The target was CysO-cysteine peptidase from Actinomycetes, possibly a single domain of it. Its site combined a helical face bearing both nonpolar and charged side chains with nearby strand and loop residues.

Target sequence: MLSIRRDIVDAIVEHARKDHPDEACGVVAGPVGSDRPERFIPMLNAARSPTFYEFDSMDLLRLYREMDDNDEEPVVIYHSHTATEAYPSRTDVSLANEPGAHYVLVSPRDDDTHDFRSFRIVDGEVTEEEVQVIDGE

Starting nanobody (VHH) sequence: QVQLVQSGGGLVQAGGSLRLSCAASVRISSIEIWGWYRQAPGKQRELVADIKLLGRINYADSGKGRFTISRDNAKNTVYLQMNRLKPEDTAVYYCHAKLLTEDGREAWGQGTQVTVSS

Structure prediction before any mutation:
């Protein structure tokens, strides 16, 4: 189960809509070992692609330096699908190498609706989990 | 200084399997790209497979479909599972890491011999 604040969900969806038709991607950081997504970190899709996402090496360096400074780790790794459902593709599964993270996919279906789904991806095996949207503090 | 300590090589008959391991002296978050190269006698060192932090897993064509790279974050260890081994896979296998730093400093494991008999 993924428990996530509404303001973070809204920020992820907004990023997905803003970057359309390219895939949006990013991280939500939280305290090490907490499983609590707390800090939304949108990132540039270095691939600039509607079907694939990739992080730039210098952006990764900045991300991890900042998280280390804050005693954080990636809790959510998200990206958007622009033409397909919010489910991990075979490529997404092969790219998922953080088994402790929640993999979130967003698919903006039209102007008013979207899919927001969360998955655990462990050793190539995909398990969908419940998303509980909470009001933050 | 980053150290990469390898284990798991040896002699195996064609069609067999081996699992290589490589333990790092640093957290995986300090490694941008982590993987395996190999070098057969008289040949250039070539990529086998690697994992980019929060990114792509790459496989060289020679082992695609037979080799699987994986990572255990708790143990700071990367693995190469090699199935359906062929005599052509005989080589010294090297663990390799590109560090997550501005200069992209690299580290190499000591190498392990894999010998596949026909």

All structures here were predicted, and every binding verdict was computed from their interfaces rather than measured. Numbering ran sequentially along each chain, without an antibody scheme.

In the starting model, binder L54 in CDR2 lay among target F55, L60, Y64, I77 and E98, and binder L100 in CDR3 covered target L60, L61 and Y64. Binder R27 and E102 formed salt bridges with target D68 and R65, respectively. The CDR2 backbone and framework residues R71 and N73 made polar contacts with the target loop holding N97 and E98. A script chose the substitutions, and each candidate was built on and compared with the template, meaning the best design up to that point.

The first candidate combined L53R, L54I and L100D, and I'd call it a predicted loser for binding by a wide margin. All three binder leucines had touched target Y64, with L54 and L100 also reaching L60. The variant could not be placed reliably on the target. Putting charges against this nonpolar surface was a plausible cause, though the changed branching at position 54 may also have mattered.

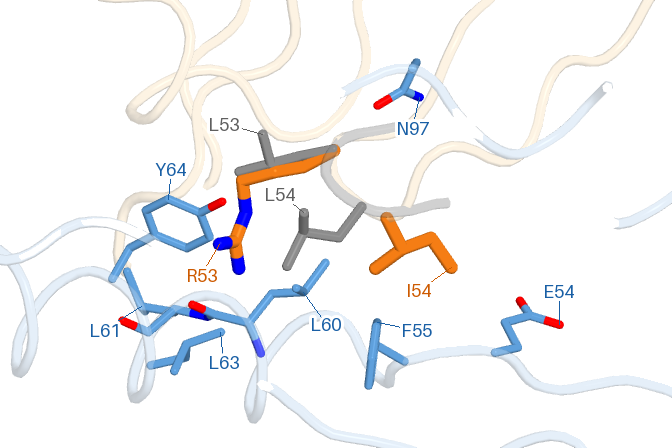
L54I and L53R laid onto the template's pose near target F55, L60 and Y64, with old side chains gray, new ones orange and target residues blue. Dashes in these pictures mark polar contacts in a single prediction; some don't hold up in repeat predictions, and the text doesn't count them.

Next came S29T with L53I. Predicted outcome: a gain of affinity. In CDR1, T29 kept the serine's contact with target Y64, while I53 in CDR2 touched target L60 as well as Y64. Both new side chains branch at the beta carbon and may have fitted more snugly beside the aromatic ring, but their contributions could not be separated. The pair entered the template.

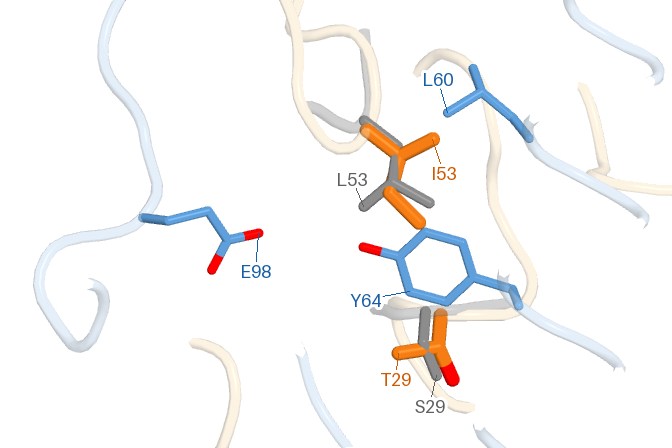
L53I and S29T with target L60, Y64 and E98.

The I51T, K98L variant was predicted to bind much less strongly. Binder I51 in CDR2 had rested against target N97, which threonine only grazed. In CDR3, binder K98 had brushed target S57, and leucine found no consistent partner. Thinner packing on N97 may have contributed, although these small contact changes hardly accounted for so large a drop. The template stood.

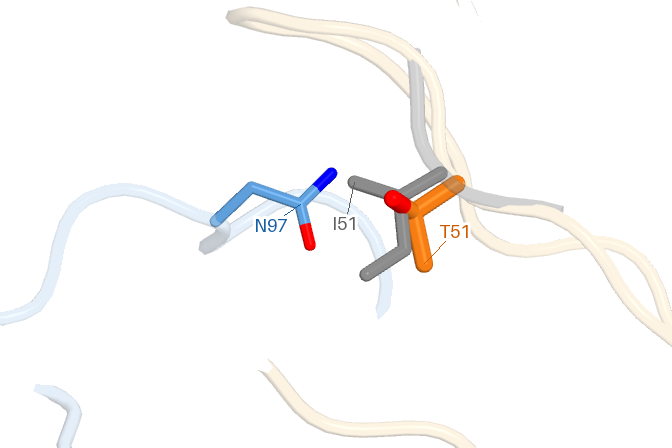
I51T beside target N97.

I'd call I28Y, E32L and I51R, taken together, a predicted winner for binding. Binder R51 replaced simple packing with a hydrogen bond to target N97 and a salt bridge to E98, and binder L54 picked up contact with E98. In CDR1, L32 stayed against target S57 without the glutamate's hydrogen bond, while position 28 had no stable contact before or after. The new charge pair was one possible source of the gain. All three substitutions were carried forward.

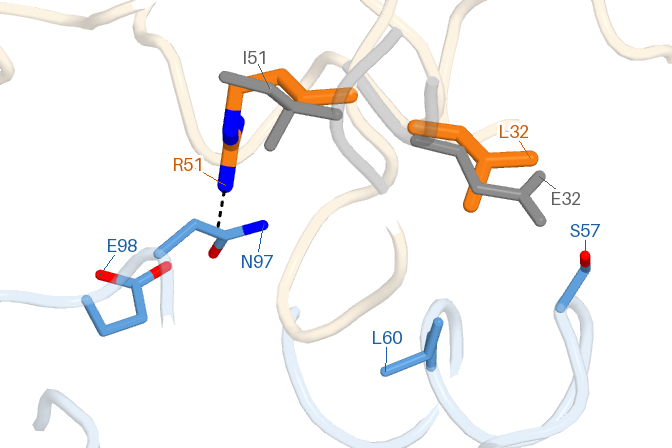
E32L and I51R with target S57, L60, N97 and E98.

For T29A with T101V, the predicted outcome was a loss of affinity. Binder A29 still met target Y64, and V101 in CDR3 skimmed target L61 just as threonine had. With the partners unchanged, the contacts gave no clear explanation, though alanine may have offered the tyrosine too little surface. Neither substitution was kept.

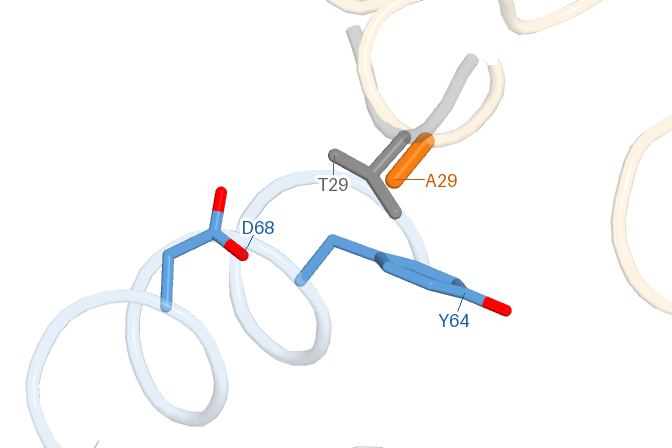
T29A near target Y64 and D68.

The variant carrying I53L and L100V was expected to bind far less strongly. Binder position 53, back to leucine, still touched target Y64. The shorter V100 retained target L61 and Y64 but no longer reached L60. Elsewhere, binder K52 gained a hydrogen bond to target S57, and binder R71 lost its bond to the N97 backbone. Reduced reach in CDR3 and reversal of the earlier L53I were both plausible costs, and the candidate was dropped.

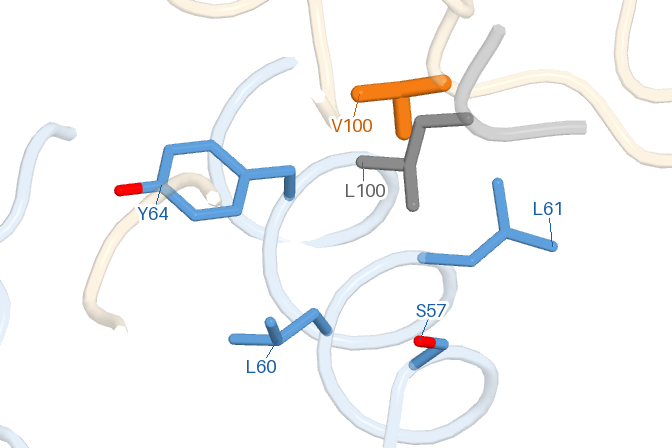
L100V facing target S57, L60, L61 and Y64.

I'd call I53F with L100M a heavy loser for predicted binding. In the template, binder I53 met target Y64 and L100 spanned L60, L61 and Y64, but the candidate gave no dependable binding arrangement. Both replacements were hydrophobic, which suggested that shape mattered too: a bulky ring or a longer, flexible chain might not fit along this helix. The template was unchanged.

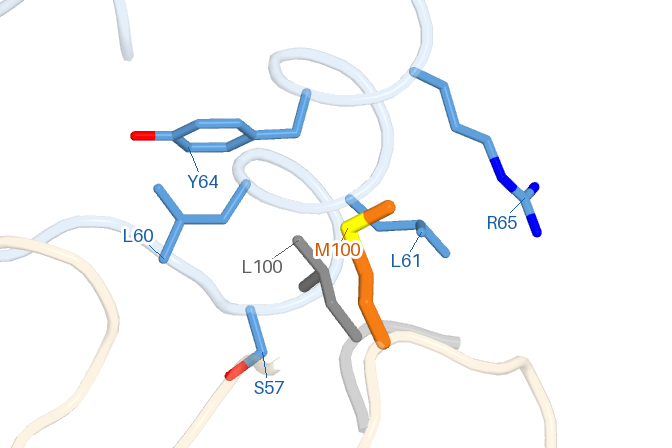
L100M laid onto the template's pose beside target L60, L61, Y64 and R65.

The following candidate carried S30E, I33T and E102T. Predicted outcome: lower affinity. In CDR3, T102 gave up the salt bridge to target R65 for glancing contacts with M58 and L61. The bridge between binder R51 and target E98 also disappeared. CDR1 positions 30 and 33 had no lasting target contact in either design, so the lost charge pairs were the most visible explanation, although effects on loop shape remained possible. None of the three was retained.

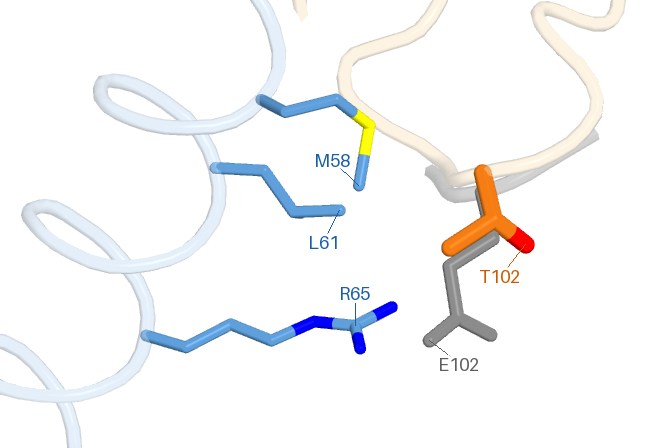
E102T with target M58, L61 and R65.

The K52Y, G55M, I57A variant was computed to bind much more weakly. All three CDR2 positions had engaged target N97, K52 and G55 through their backbones and I57 through packing. K52 had also hydrogen-bonded to the backbone of target F55. No trustworthy pose emerged for the variant, and it was set aside. Glycine permits backbone angles that other residues resist, so replacing it may have distorted the loop, alongside the loss of the lysine and isoleucine side chains.

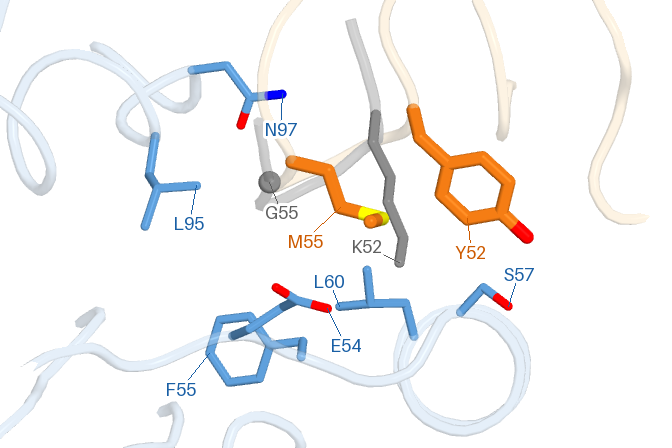
K52Y and G55M near target F55, S57, L95 and N97.

I'd call the combination of L32P, R51N and E102W a predicted loser, and by a long way. The template's residues had supplied packing on target S57, polar bonds to N97 and E98, and a salt bridge to R65, respectively. The new complex was too uncertain for its contacts to be read. Removing both charges while constraining CDR1 with proline offered several possible causes. The template stayed.

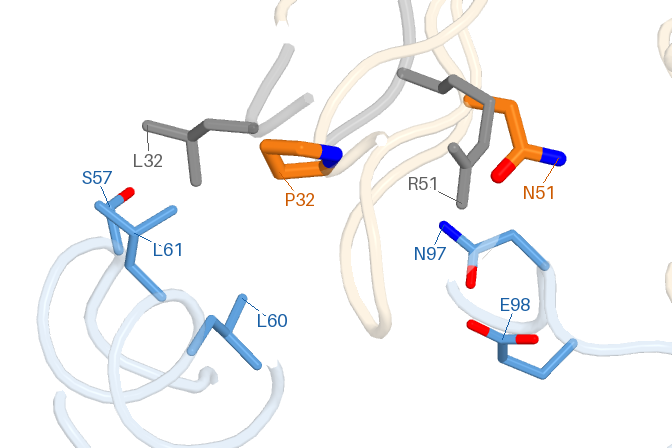
R51N and L32P with target S57, L60, N97 and E98.

For L54M with L100H, the computed outcome was a large loss of affinity. Binder M54 kept the nonpolar partners of leucine, left target E98, and added V27, P74 and a backbone hydrogen bond to N97. Binder H100 left target L60 and L61, lying instead against Y64, R65 and D68, with a backbone bond to R65. CDR1 gained contacts with target D71 and E73, but binder R51, K52 and R71 each lost a polar link. This suggested a shifted binder whose new contacts did not repay those surrendered, and the pair was discarded.

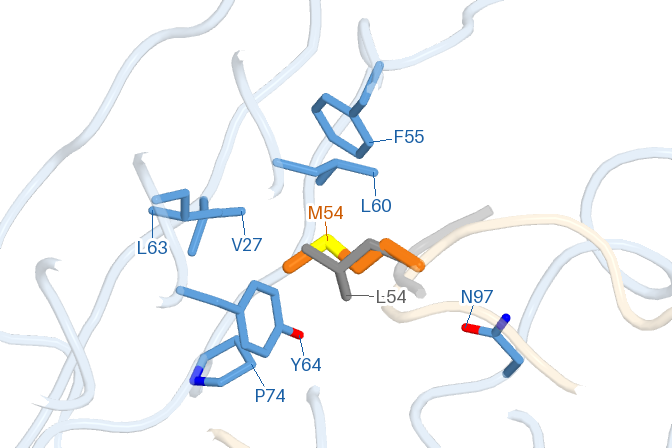
L54M among target V27, F55, L60, Y64, P74 and N97.

The T29S, R51I, K52P variant was predicted to bind far less tightly. Binder S29 lost steady contact with target Y64, and I51 leaned on N97 without the arginine's polar bonds. P52 kept a backbone bond to target N97 but lost the lysine's bond to the F55 backbone. Binder L32 and I57 gained target L60 and L95, respectively, while L54 lost E98. Any of the three substitutions could have been costly, and the template remained as it was.

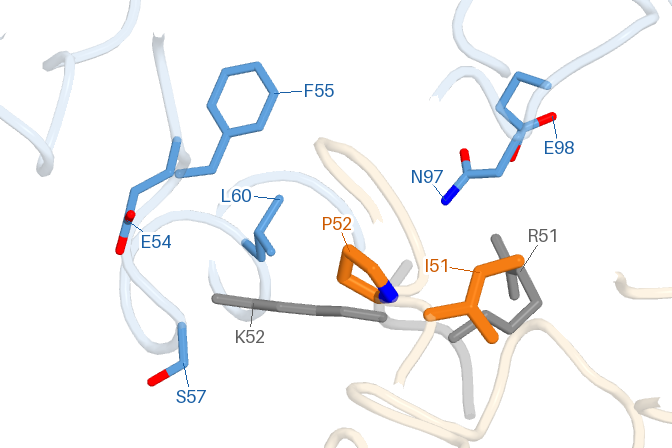
K52P and R51I near target F55, S57, N97 and E98.

I'd call R51I, R56L and L99M a winner for predicted binding. Binder I51 again traded polar bonds for packing on target N97, and L54 again lost E98. In CDR2, R56 had touched target F52 and L95, whereas leucine settled against S94 and L95. CDR3 position 99 had no regular target partner either way. A better nonpolar match to L95 was a reasonable inference, though it was not isolated. The arginine at 51 appeared dispensable, pointing toward T29S or K52P in the preceding loss. This candidate became the template.

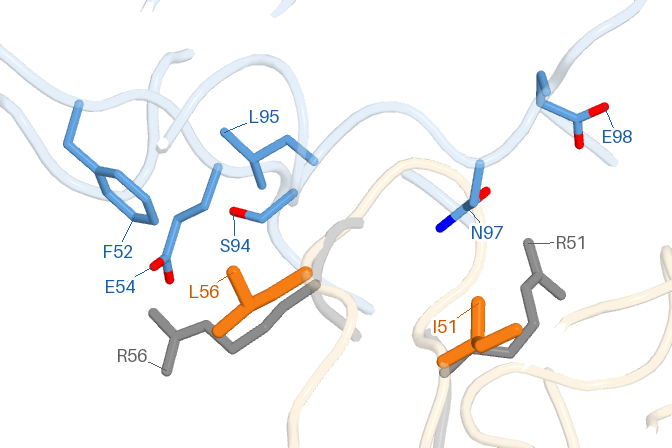
R56L and R51I with target F52, S94, L95, N97 and E98.

Then came I51V, I53V and I57F. Predicted outcome: a steep fall in affinity. The binder's valines still touched target N97 and Y64, respectively, each with one carbon fewer. F57 lay against target S94 and N97 but lacked the backbone-to-backbone hydrogen bond that I57 had made with S94. Looser packing or a backbone displaced by the ring could have explained the result. The template kept its isoleucines.

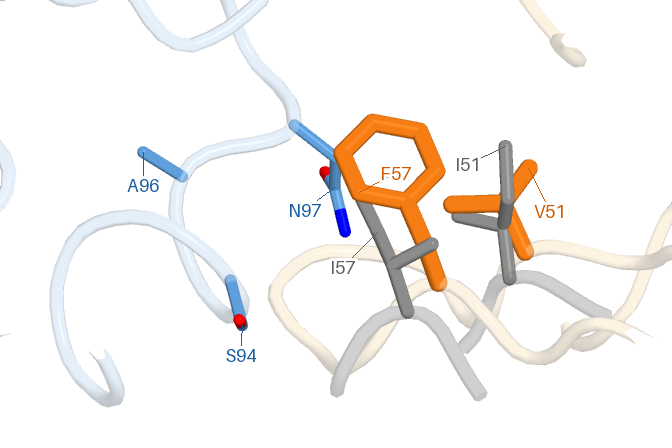
I57F and I51V beside target S94, A96 and N97.

The Y28W, I51D variant was expected to bind much less strongly. Binder W28 made fuller contact with target E98 than tyrosine had, and D51 added a hydrogen bond to N97, while binder E102 lost its packing on target L61. The added contacts did not explain the loss. One possibility was that aspartate, costly to strip of water and near the negative E98, outweighed them. Both substitutions were left behind.

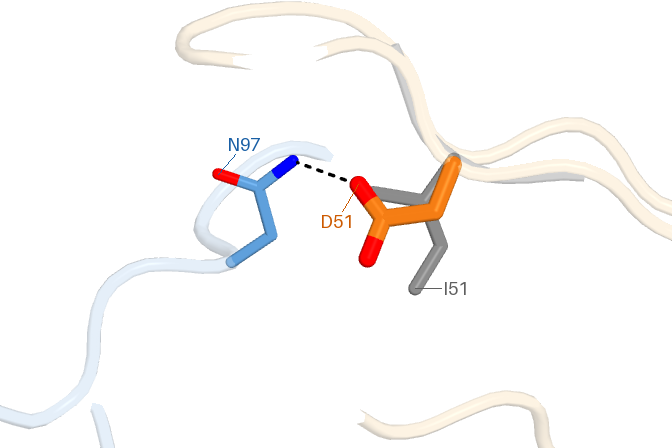
I51D beside target N97.

I'd call T29M, L54Q and E102K a severe loser in predicted binding. Binder T29 had touched target Y64, L54 had nestled among F55, L60, Y64 and I77, and E102 had met L61 and paired with R65. The variant had no convincing placement. A polar amide in a hydrophobic cluster and a lysine facing arginine were both likely liabilities, and the template was retained.

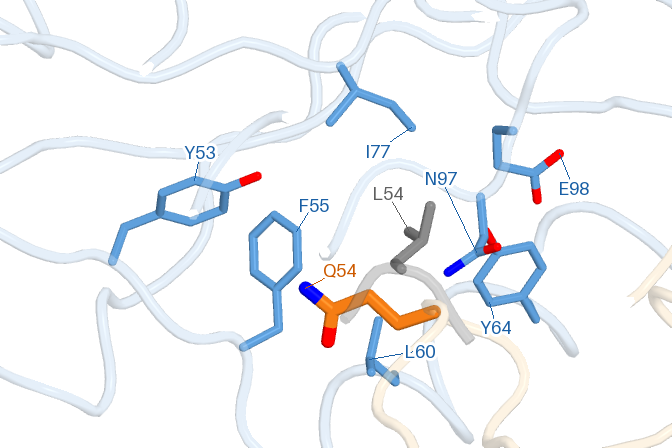
L54Q among target F55, L60, Y64 and I77.

The best design overall was the template produced by R51I, R56L and L99M, and its predicted binding was far better than that of the start. It carried I28Y, S29T, E32L, L53I, R56L and L99M, with position 51 back at its original isoleucine, and its interface was modelled with confidence.

Final sequence: QVQLVQSGGGLVQAGGSLRLSCAASVRYTSILIWGWYRQAPGKQRELVADIKILGLINYADSGKGRFTISRDNAKNTVYLQMNRLKPEDTAVYYCHAKMLTEDGREAWGQGTQVTVSS

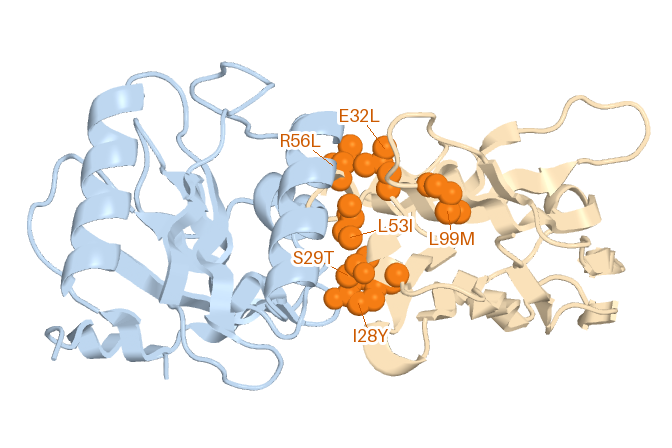
The whole final complex, with the target pale blue, the binder pale orange and side chains that differ from the start as orange spheres.

The predictions favored closely fitting aliphatic side chains on the target's nonpolar face. Binder L54 sat among target F55, L60, Y64 and I77, L100 spanned L60, L61 and Y64, and I53 joined the small, branched T29 against Y64. The best design also placed binder L32 on target S57, L56 on S94 and L95, and I51 on N97, where arginine had been tolerated too.

Around that packing, they favored complementary charges and an intact CDR2 backbone. Binder R27, R71 and E102 paired with target D68, E98 and R65, respectively. The backbones of binder K52 and G55 bonded to target N97, and that of I57 to S94. Binder K52, R71 and N73 added hydrogen bonds to target F55, N97 and E98, in that order.

The predictions disfavored every candidate that replaced binder L54, L100, K52 or E102, even conservatively, as well as those that introduced proline at 32 or 52, replaced G55, or put threonine, asparagine, valine or aspartate at 51. Because substitutions always came in groups, these preferences remained inferences about individual positions. Overall, preserving side-chain shape and the polar anchors counted for more in predicted binding than simply adding contacts.